# Fitting a nanobody to a ferredoxin surface

The surface this nanobody covers is made of an exposed β-strand, part of a helix and the loops beside them. It belongs to a ferredoxin from Hyphomicrobiales.

Target sequence: MADGAFTVIDRAGASHLLPGIDGMSLMEILRAAEMPIKATCGGAAACGTCHVFVEPDYAARLPEPNEEEQDQLDHILCVEANSRLACQILWDKKKIDGLSVTLAPEE

Starting nanobody: QVQLQESGGGLVQAGGSLRLSCAASGNTFNIIYRGWYRQAPGKERELVASIDSYGEIIYADSVKGRFTISRDNAKNTVYLQMNSLKPEDTAVYYCAALTRNPLAGYPDVYVYPWYWGQGTQVTVSS

Co-folded model of the target and the binder:
């Protein structure tokens, strides 16, 4: 099933080309691929354990973080301008096919 | 290549039970994730249940407490036990497997092909 793809750079610098699946968040796809994220709150935007850095060219294409996501990002020590919570990024091939994200350091 | 074969779908009255099976064959050593997805008419495909290579299990909220995923590694088969079925569980159920493979010639690059079964219809009458 060809729903597009995105790249994840893990904490060791290895590249993982993962399939995009409509209706799934990036967090769900990352967990299915056994990427080392905790996702402690299960996607409720109540924790920062699915924190990723989004490649700047694609960061501008994403909806701005909502209040809940921004509150969690504000508590993250290594936050950057391109930080997002992967559970808040819904796969949409038309907008983000070819996206690259990097796993943030564990906190 | 991985081939997935589903079985166990059918018609059942509300409150009843079905057990779906999904046997994997082919190059199954690279499978890191098995899942059940469903798609009802006019709706998007949604995750129902999944199990990864470490035994970590996820259920959709709508099925928690009623459905149970399990696996038999010796048979390369995953199961979905569906109890207390409701009409809103009516859908085509697909099994899926995600594999992880190194990209030839690029030892630090990995690709993750998905494989899907043909789907099995589950219909729950009221």
């Amino acid at each position: 099933m060809a729903d597009g793809a995105f790249t994840v750079i893990d904490r060791a610098g290895a590249s993982h080309l993962l399939p995009g699946i409509d209706g799934m968040s990036l967090m769900e796809i990352l967990r299915a691929a056994e990427m080392p994220i905790k996702a402690t709150c299960g996607g409720a935007a109540a924790c920062g354990t699915c924190h990723v850095f989004v490649e700047p060219d694609y960061a501008a294409r994403l909806p701005e973080p909502n209040e809940e996501e921004q509150d969690q990002l504000d508590h993250i020590l290594c936050v950057e301008a391109n930080s997002r919570l992967a559970c808040q990024i819904l796969w949409d091939k038309k907008k983000i096919d070819g996206l690259s994200v990097t796993l943030a350091p564990e906190e | 290549q991985v081939q997935l074969q589903e079985s166990g779908g059918g018609l059942v009255q509300a409150g009843g039970s079905l057990r779906l099976s999904c046997a994997a064959s082919g190059n199954t050593f690279n499978i890191i994730y098995r899942g059940w997805y469903r798609q009802a008419p006019g709706k998007e495909r949604e995750l129902v249940a999944s199990i990864d290579s470490y035994g970590e299990i996820i259920y959709a909220d709508s099925v928690k407490g009623r459905f149970t995923i399990s696996r038999d590694n010796a048979k390369n088969t995953v199961y979905l036990q569906m109890n207390s079925l409701k009409p809103e569980d009516t859908a085509v159920y697909y099994c899926a497997a995600l594999t992880r493979n190194p990209l030839a010639g690029y030892p630090d690059v990995y690709v993750y092909p998905w494989y899907w079964g043909q789907g099995t219809q589950v219909t729950v009458s009221s």

Residues are numbered sequentially along each chain, without an antibody numbering scheme. Nothing here is measured: all structures and effects on binding are computed predictions.

In the starting model, the binder's CDR3 runs along target residues S15 to L17, pairing backbone to backbone, and also covers target P19, I21, A32 and A33. CDR1 and CDR2 gather around target A32 to E34. Each step makes one replacement in the running best, initially the starting nanobody.

## 1. Y110P

What happens when proline replaces a CDR3 tyrosine? Y110P ranks far worse than the running best. Binder Y110 lies against target H16 and forms backbone hydrogen bonds with target S15 and L17. The variant cannot be placed reliably, so its contacts are unknown. Proline lacks an amide hydrogen and restricts the backbone, which probably disrupts the strand pairing.

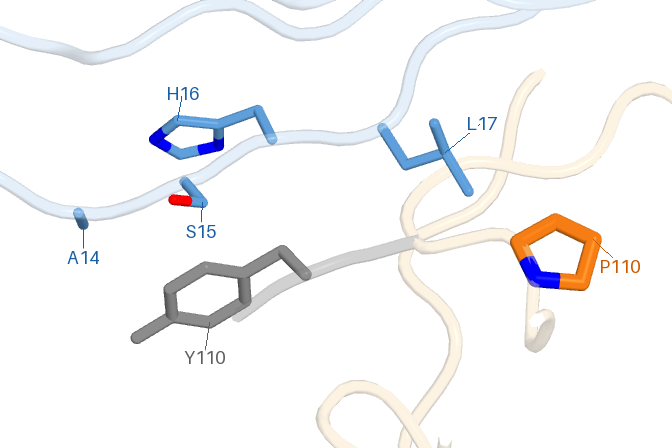
Y110P is laid onto the earlier pose near target A14 to L17, with the old side chain gray, the new one orange and target residues blue. These views use one predicted model apiece and draw its polar contacts as dashes; the description keeps to bonds found in a majority of the models.

## 2. V109Y

Does a larger side chain next door make a difference? With V109Y, predicted binding is essentially unchanged. Both residues rest against target S15, so the ring finds no new partner. Binder framework residue Y37 gains a contact with target M24, without evident benefit, and valine stays.

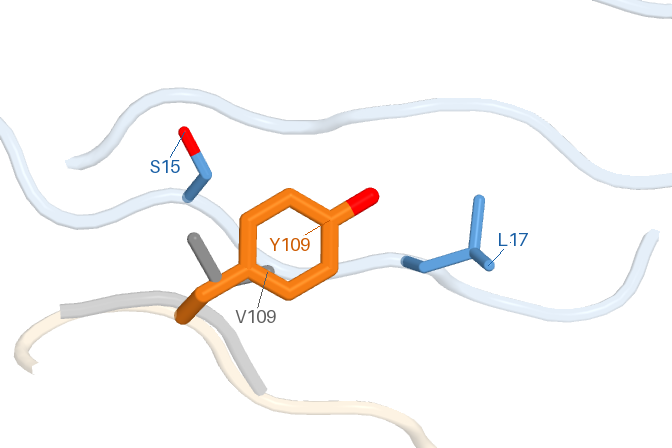
V109Y is shown with target S15 and L17.

## 3. Y110N

How does asparagine fare at binder position 110? Y110N is predicted to impair binding. It retains the backbone bonds to target S15 and L17 and the contact with H16, and adds a hydrogen bond to the S15 backbone. However, binder D108 loses its own backbone bond to S15. That loss, or poorer coverage of H16 by a smaller side chain, may explain why tyrosine is preferred.

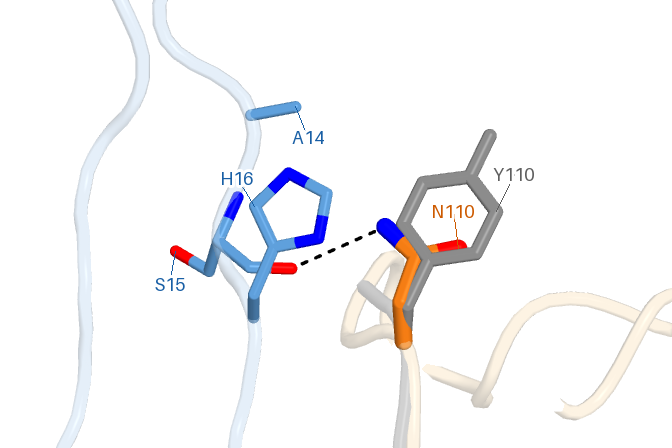
Y110N appears beside target A14, S15 and H16.

## 4. V111I

What does one extra carbon do further along CDR3? V111I is predicted to be neutral. Isoleucine meets target L17 just as valine does. Either branched side chain seems adequate for this nonpolar contact, and the running best keeps valine.

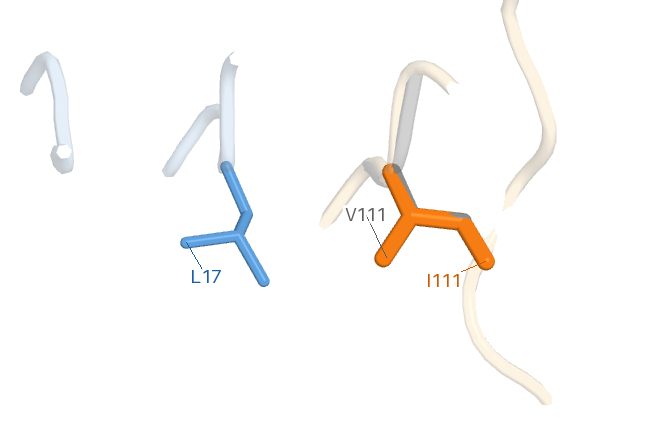
V111I is drawn with target L17.

## 5. W114F

What if the tryptophan late in CDR3 becomes a smaller aromatic residue? W114F ranks better and is carried forward. Both side chains sit on target P19 and I21, so the contacts alone do not explain the gain. A compact, wholly nonpolar ring may fit this hydrophobic patch more comfortably.

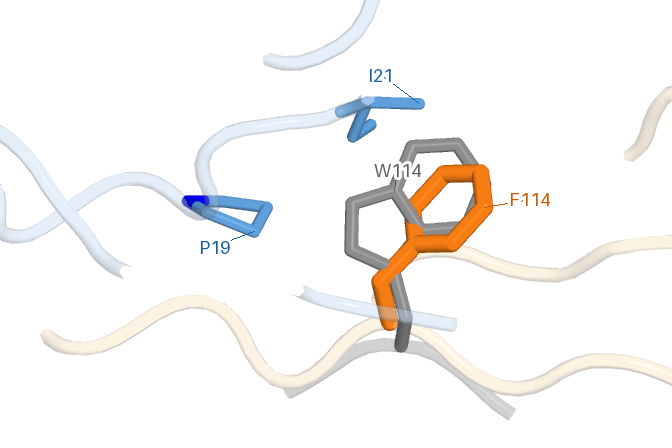
W114F is shown against target P19 and I21.

## 6. L98S

How does a small polar residue do near the start of CDR3? Predicted binding is sharply reduced by L98S. Binder L98 spans target P19 on the strand and A32 and A33 on the helix, whereas the serine variant has no dependable modelled placement. Serine is probably too short and polar to fill this nonpolar space.

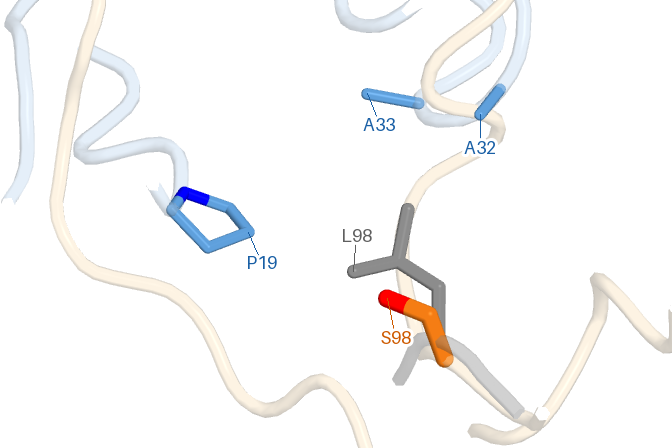
L98S is overlaid on the earlier pose with target P19, A32 and A33.

## 7. Y112T

What follows from trading the ring at binder position 112 for threonine? Y112T is predicted to be strongly deleterious. Tyrosine hydrogen-bonds to target H16 and lies against H16, L18 and A33. Threonine keeps the L18 contact and the backbone pairing with target L17, but reaches neither H16 nor A33. Losing this bridge from strand to helix is the likely cost, which an added contact between binder Y37 and target M24 does not offset.

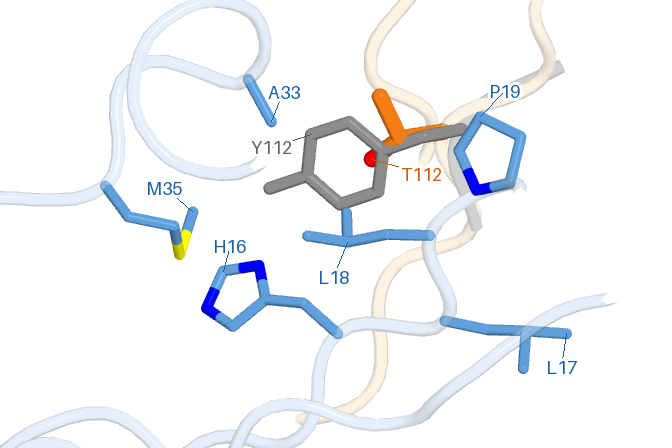
Y112T is shown among target H16 to P19, A33 and M35.

## 8. Y54I

Does it matter whether CDR2 position 54 is aromatic? Y54I ranks about level with the running best and is not adopted. Tyrosine leans on target E34, while isoleucine makes no lasting contact with the target. This suggests that the ring contributes little.

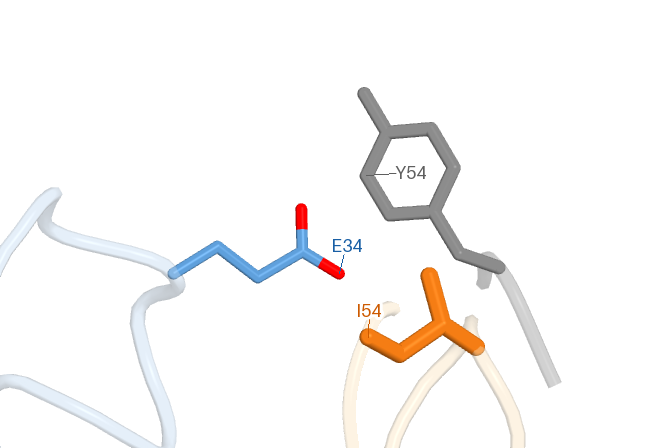
Y54I appears with target E34.

## 9. D108F

What happens when a CDR3 acid becomes a hydrophobic ring? D108F leaves predicted binding about the same, so aspartate remains. Both residues touch target A14 and form a backbone bond with S15, and the variant also brings binder Y37 against target M24. Position 108 appears to work mainly through its backbone.

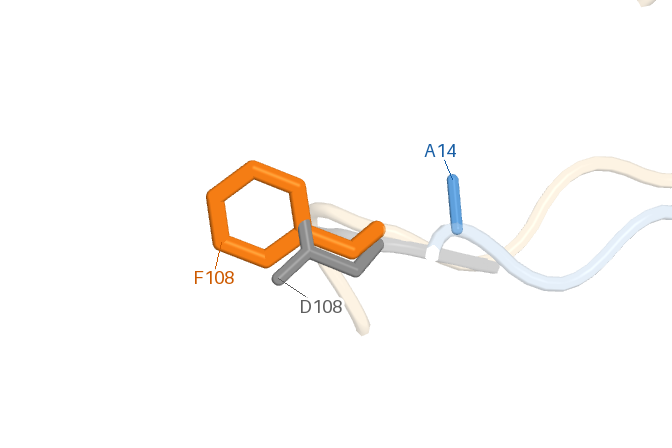
D108F is drawn beside target A14.

## 10. F114S

What comes of shrinking binder position 114 further? F114S is predicted to impair binding severely. Phenylalanine covers target P19 and I21, but with serine no trustworthy complex emerges. Taken with step 5, this suggests that smaller is not better in itself: the patch seems to need a substantial hydrophobic side chain.

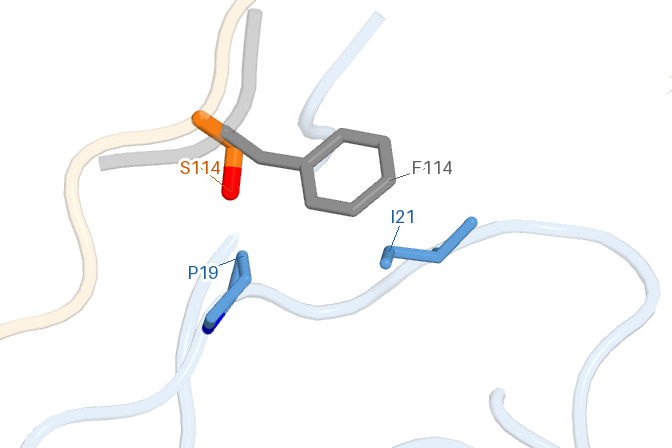
F114S is superimposed on the earlier pose near target P19 and I21.

## 11. I58Y

What does a longer side chain do at the edge of CDR2? I58Y is predicted to be neutral and is set aside. Binder I58 only grazes target R31, and tyrosine finds no consistent partner. The contact between binder Y37 and target M24 appears again, with no clear effect on ranking.

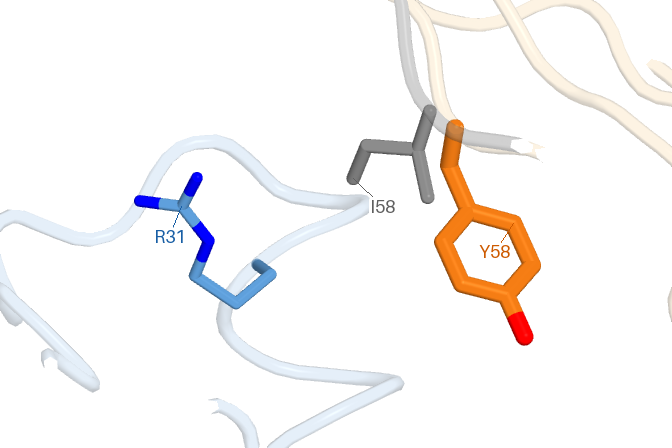
I58Y is shown with target R31.

## 12. I32L

Does the branching of a CDR1 side chain matter? Predicted binding is effectively unchanged by I32L. In the running best, isoleucine contacts target A33, while leucine reaches both A33 and E34. Binder S53 loses a backbone hydrogen bond to E34, but binder D52 also ceases to sit close to that like charge. These effects may cancel, and isoleucine stays.

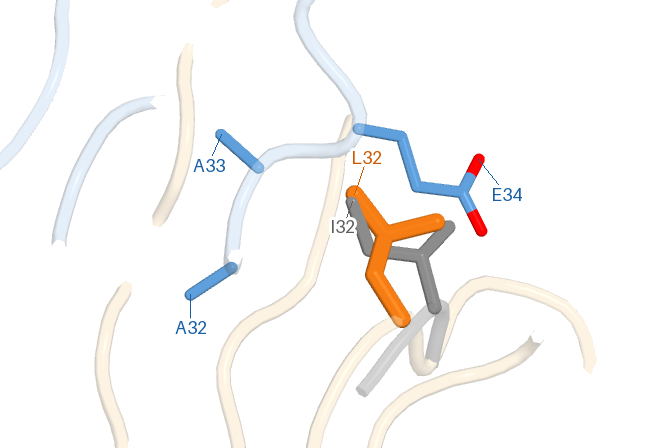
I32L appears alongside target A32, A33 and E34.

## 13. D52N

What if that CDR2 aspartate loses its charge? D52N is predicted to improve binding and joins W114F in the running best. Aspartate places a negative charge near target E34, whereas the similarly sized, neutral asparagine just brushes it. Relief of repulsion is the likely reason. Binder Y37 also meets target M24, but that contact has accompanied neutral and deleterious replacements too.

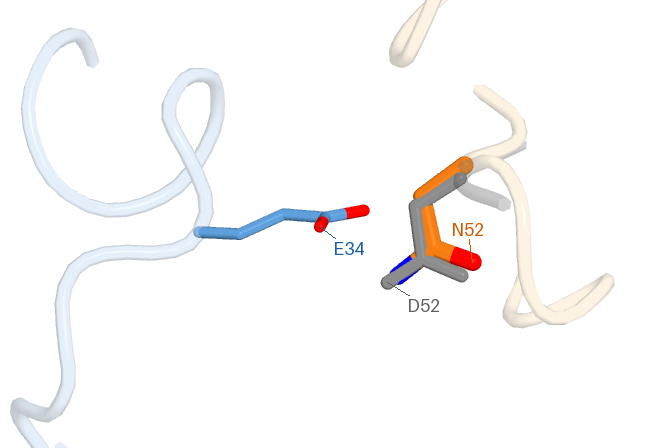
D52N is drawn next to target E34.

## 14. I58L

How does leucine compare at binder position 58? I58L ranks about the same and is not kept. The faint contact with target R31 gives way to no stable contact. As in step 11, this peripheral position seems to have little influence.

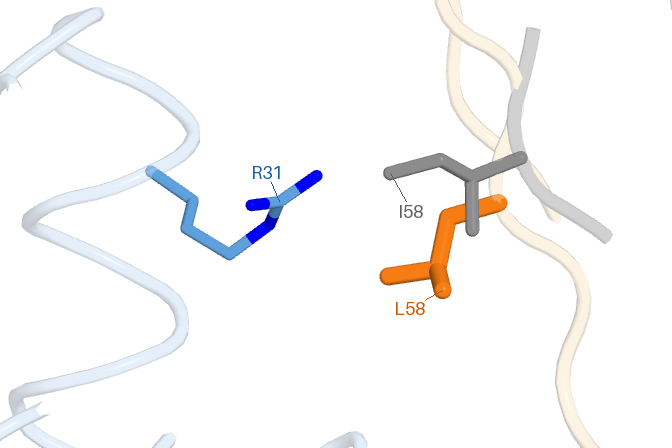
I58L is shown near target R31.

## 15. Y112D

How does an acid fare beside the target's histidine? With Y112D, predicted binding is reduced. Aspartate preserves the hydrogen bond to target H16, the backbone pairing with L17 and the L18 contact, but loses the ring's packing against H16 and A33. Binder V109 and V111 also lose contact with target S15 and L17, respectively.

New contacts from binder N52 to target E34, and from binder R100 to target H16 and the A33 backbone, do not compensate. Hydrogen bonding apparently cannot stand in for tyrosine's broad surface.

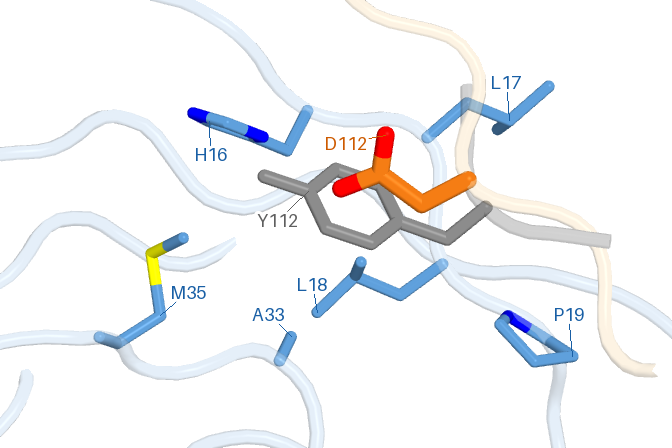
Y112D appears among target H16 to P19, A33 and M35.

## 16. P113A

Can a CDR3 residue with no regular target contact affect the result? P113A is predicted to be beneficial and enters the running best. Alanine itself only skims target P19. Elsewhere, binder F114 extends to target M24 and binder N52 settles against target E34, while framework W116 leaves target M1. The gain may be indirect, with removal of proline's constraint letting neighbouring residues seat better.

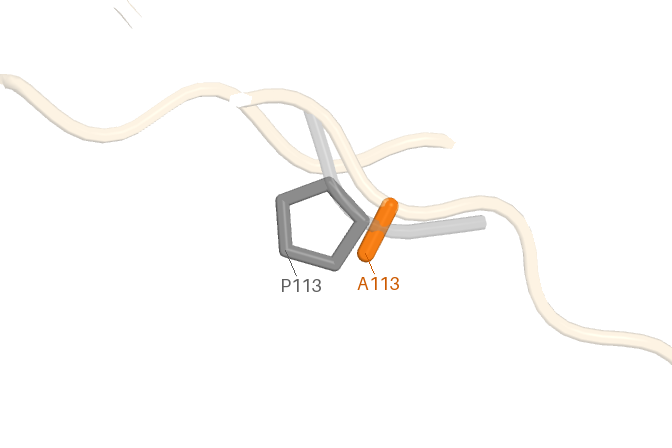
P113A is shown with no target residue close enough to be drawn.

## 17. Y112G

What happens with no side chain at binder position 112? Y112G ranks worse. Glycine maintains the backbone pairing with target L17 but gives up the contacts with H16, L18 and A33, and binder V109 loses target S15. All three replacements of Y112 keep that pairing yet rank lower, pointing to the tyrosine side chain. The contacts do not explain why threonine, tested on an earlier running best, shows the largest drop.

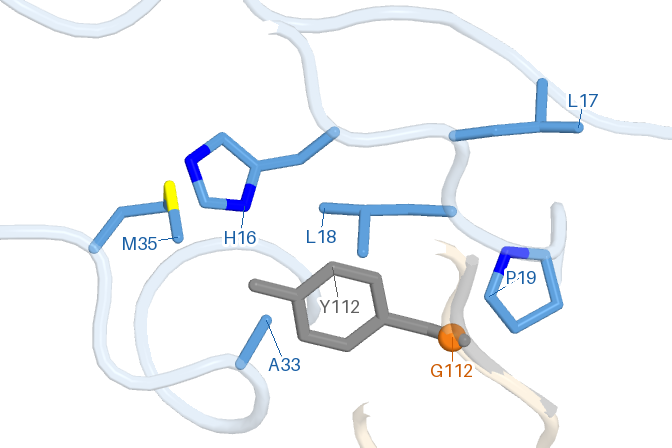
Y112G is drawn with target H16 to P19, A33 and M35.

## The final design

The best design overall carries D52N + P113A + W114F. It ranks far better than the starting nanobody, and its interface is predicted with confidence.

Final sequence: QVQLQESGGGLVQAGGSLRLSCAASGNTFNIIYRGWYRQAPGKERELVASINSYGEIIYADSVKGRFTISRDNAKNTVYLQMNSLKPEDTAVYYCAALTRNPLAGYPDVYVYAFYWGQGTQVTVSS

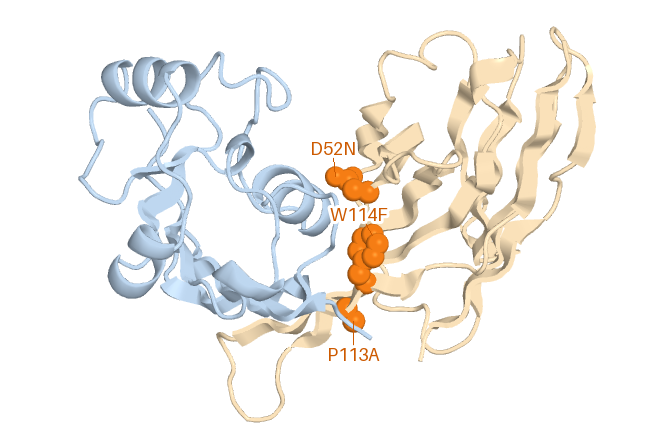
The final complex shows the target in pale blue and the binder in pale orange, with the side chains of D52N + P113A + W114F as orange spheres.

## What this target wants from a binder

Along the target strand, the predictions favor a CDR3 that pairs with S15 and L17 through the backbones of binder positions 108, 110 and 112. Tyrosine is preferred at 110, against target H16, and at 112, where it links H16, L18 and A33.

Around target P19, they favor hydrophobic side chains: binder L98 reaching to the helix, and F114 covering P19, I21 and M24. Phenylalanine ranks above tryptophan there, and alanine above proline at neighbouring position 113. Near target E34, neutral asparagine is preferred to aspartate at binder position 52, while binder R100 supplies a salt bridge whose importance is untested.

Binder positions 32, 54, 58, 108, 109 and 111 tolerate the replacements tried, without predicted gain. The predictions argue against proline or asparagine at 110, serine at 98 or 114, loss of the ring at 112, and a negative charge at 52 beside target E34.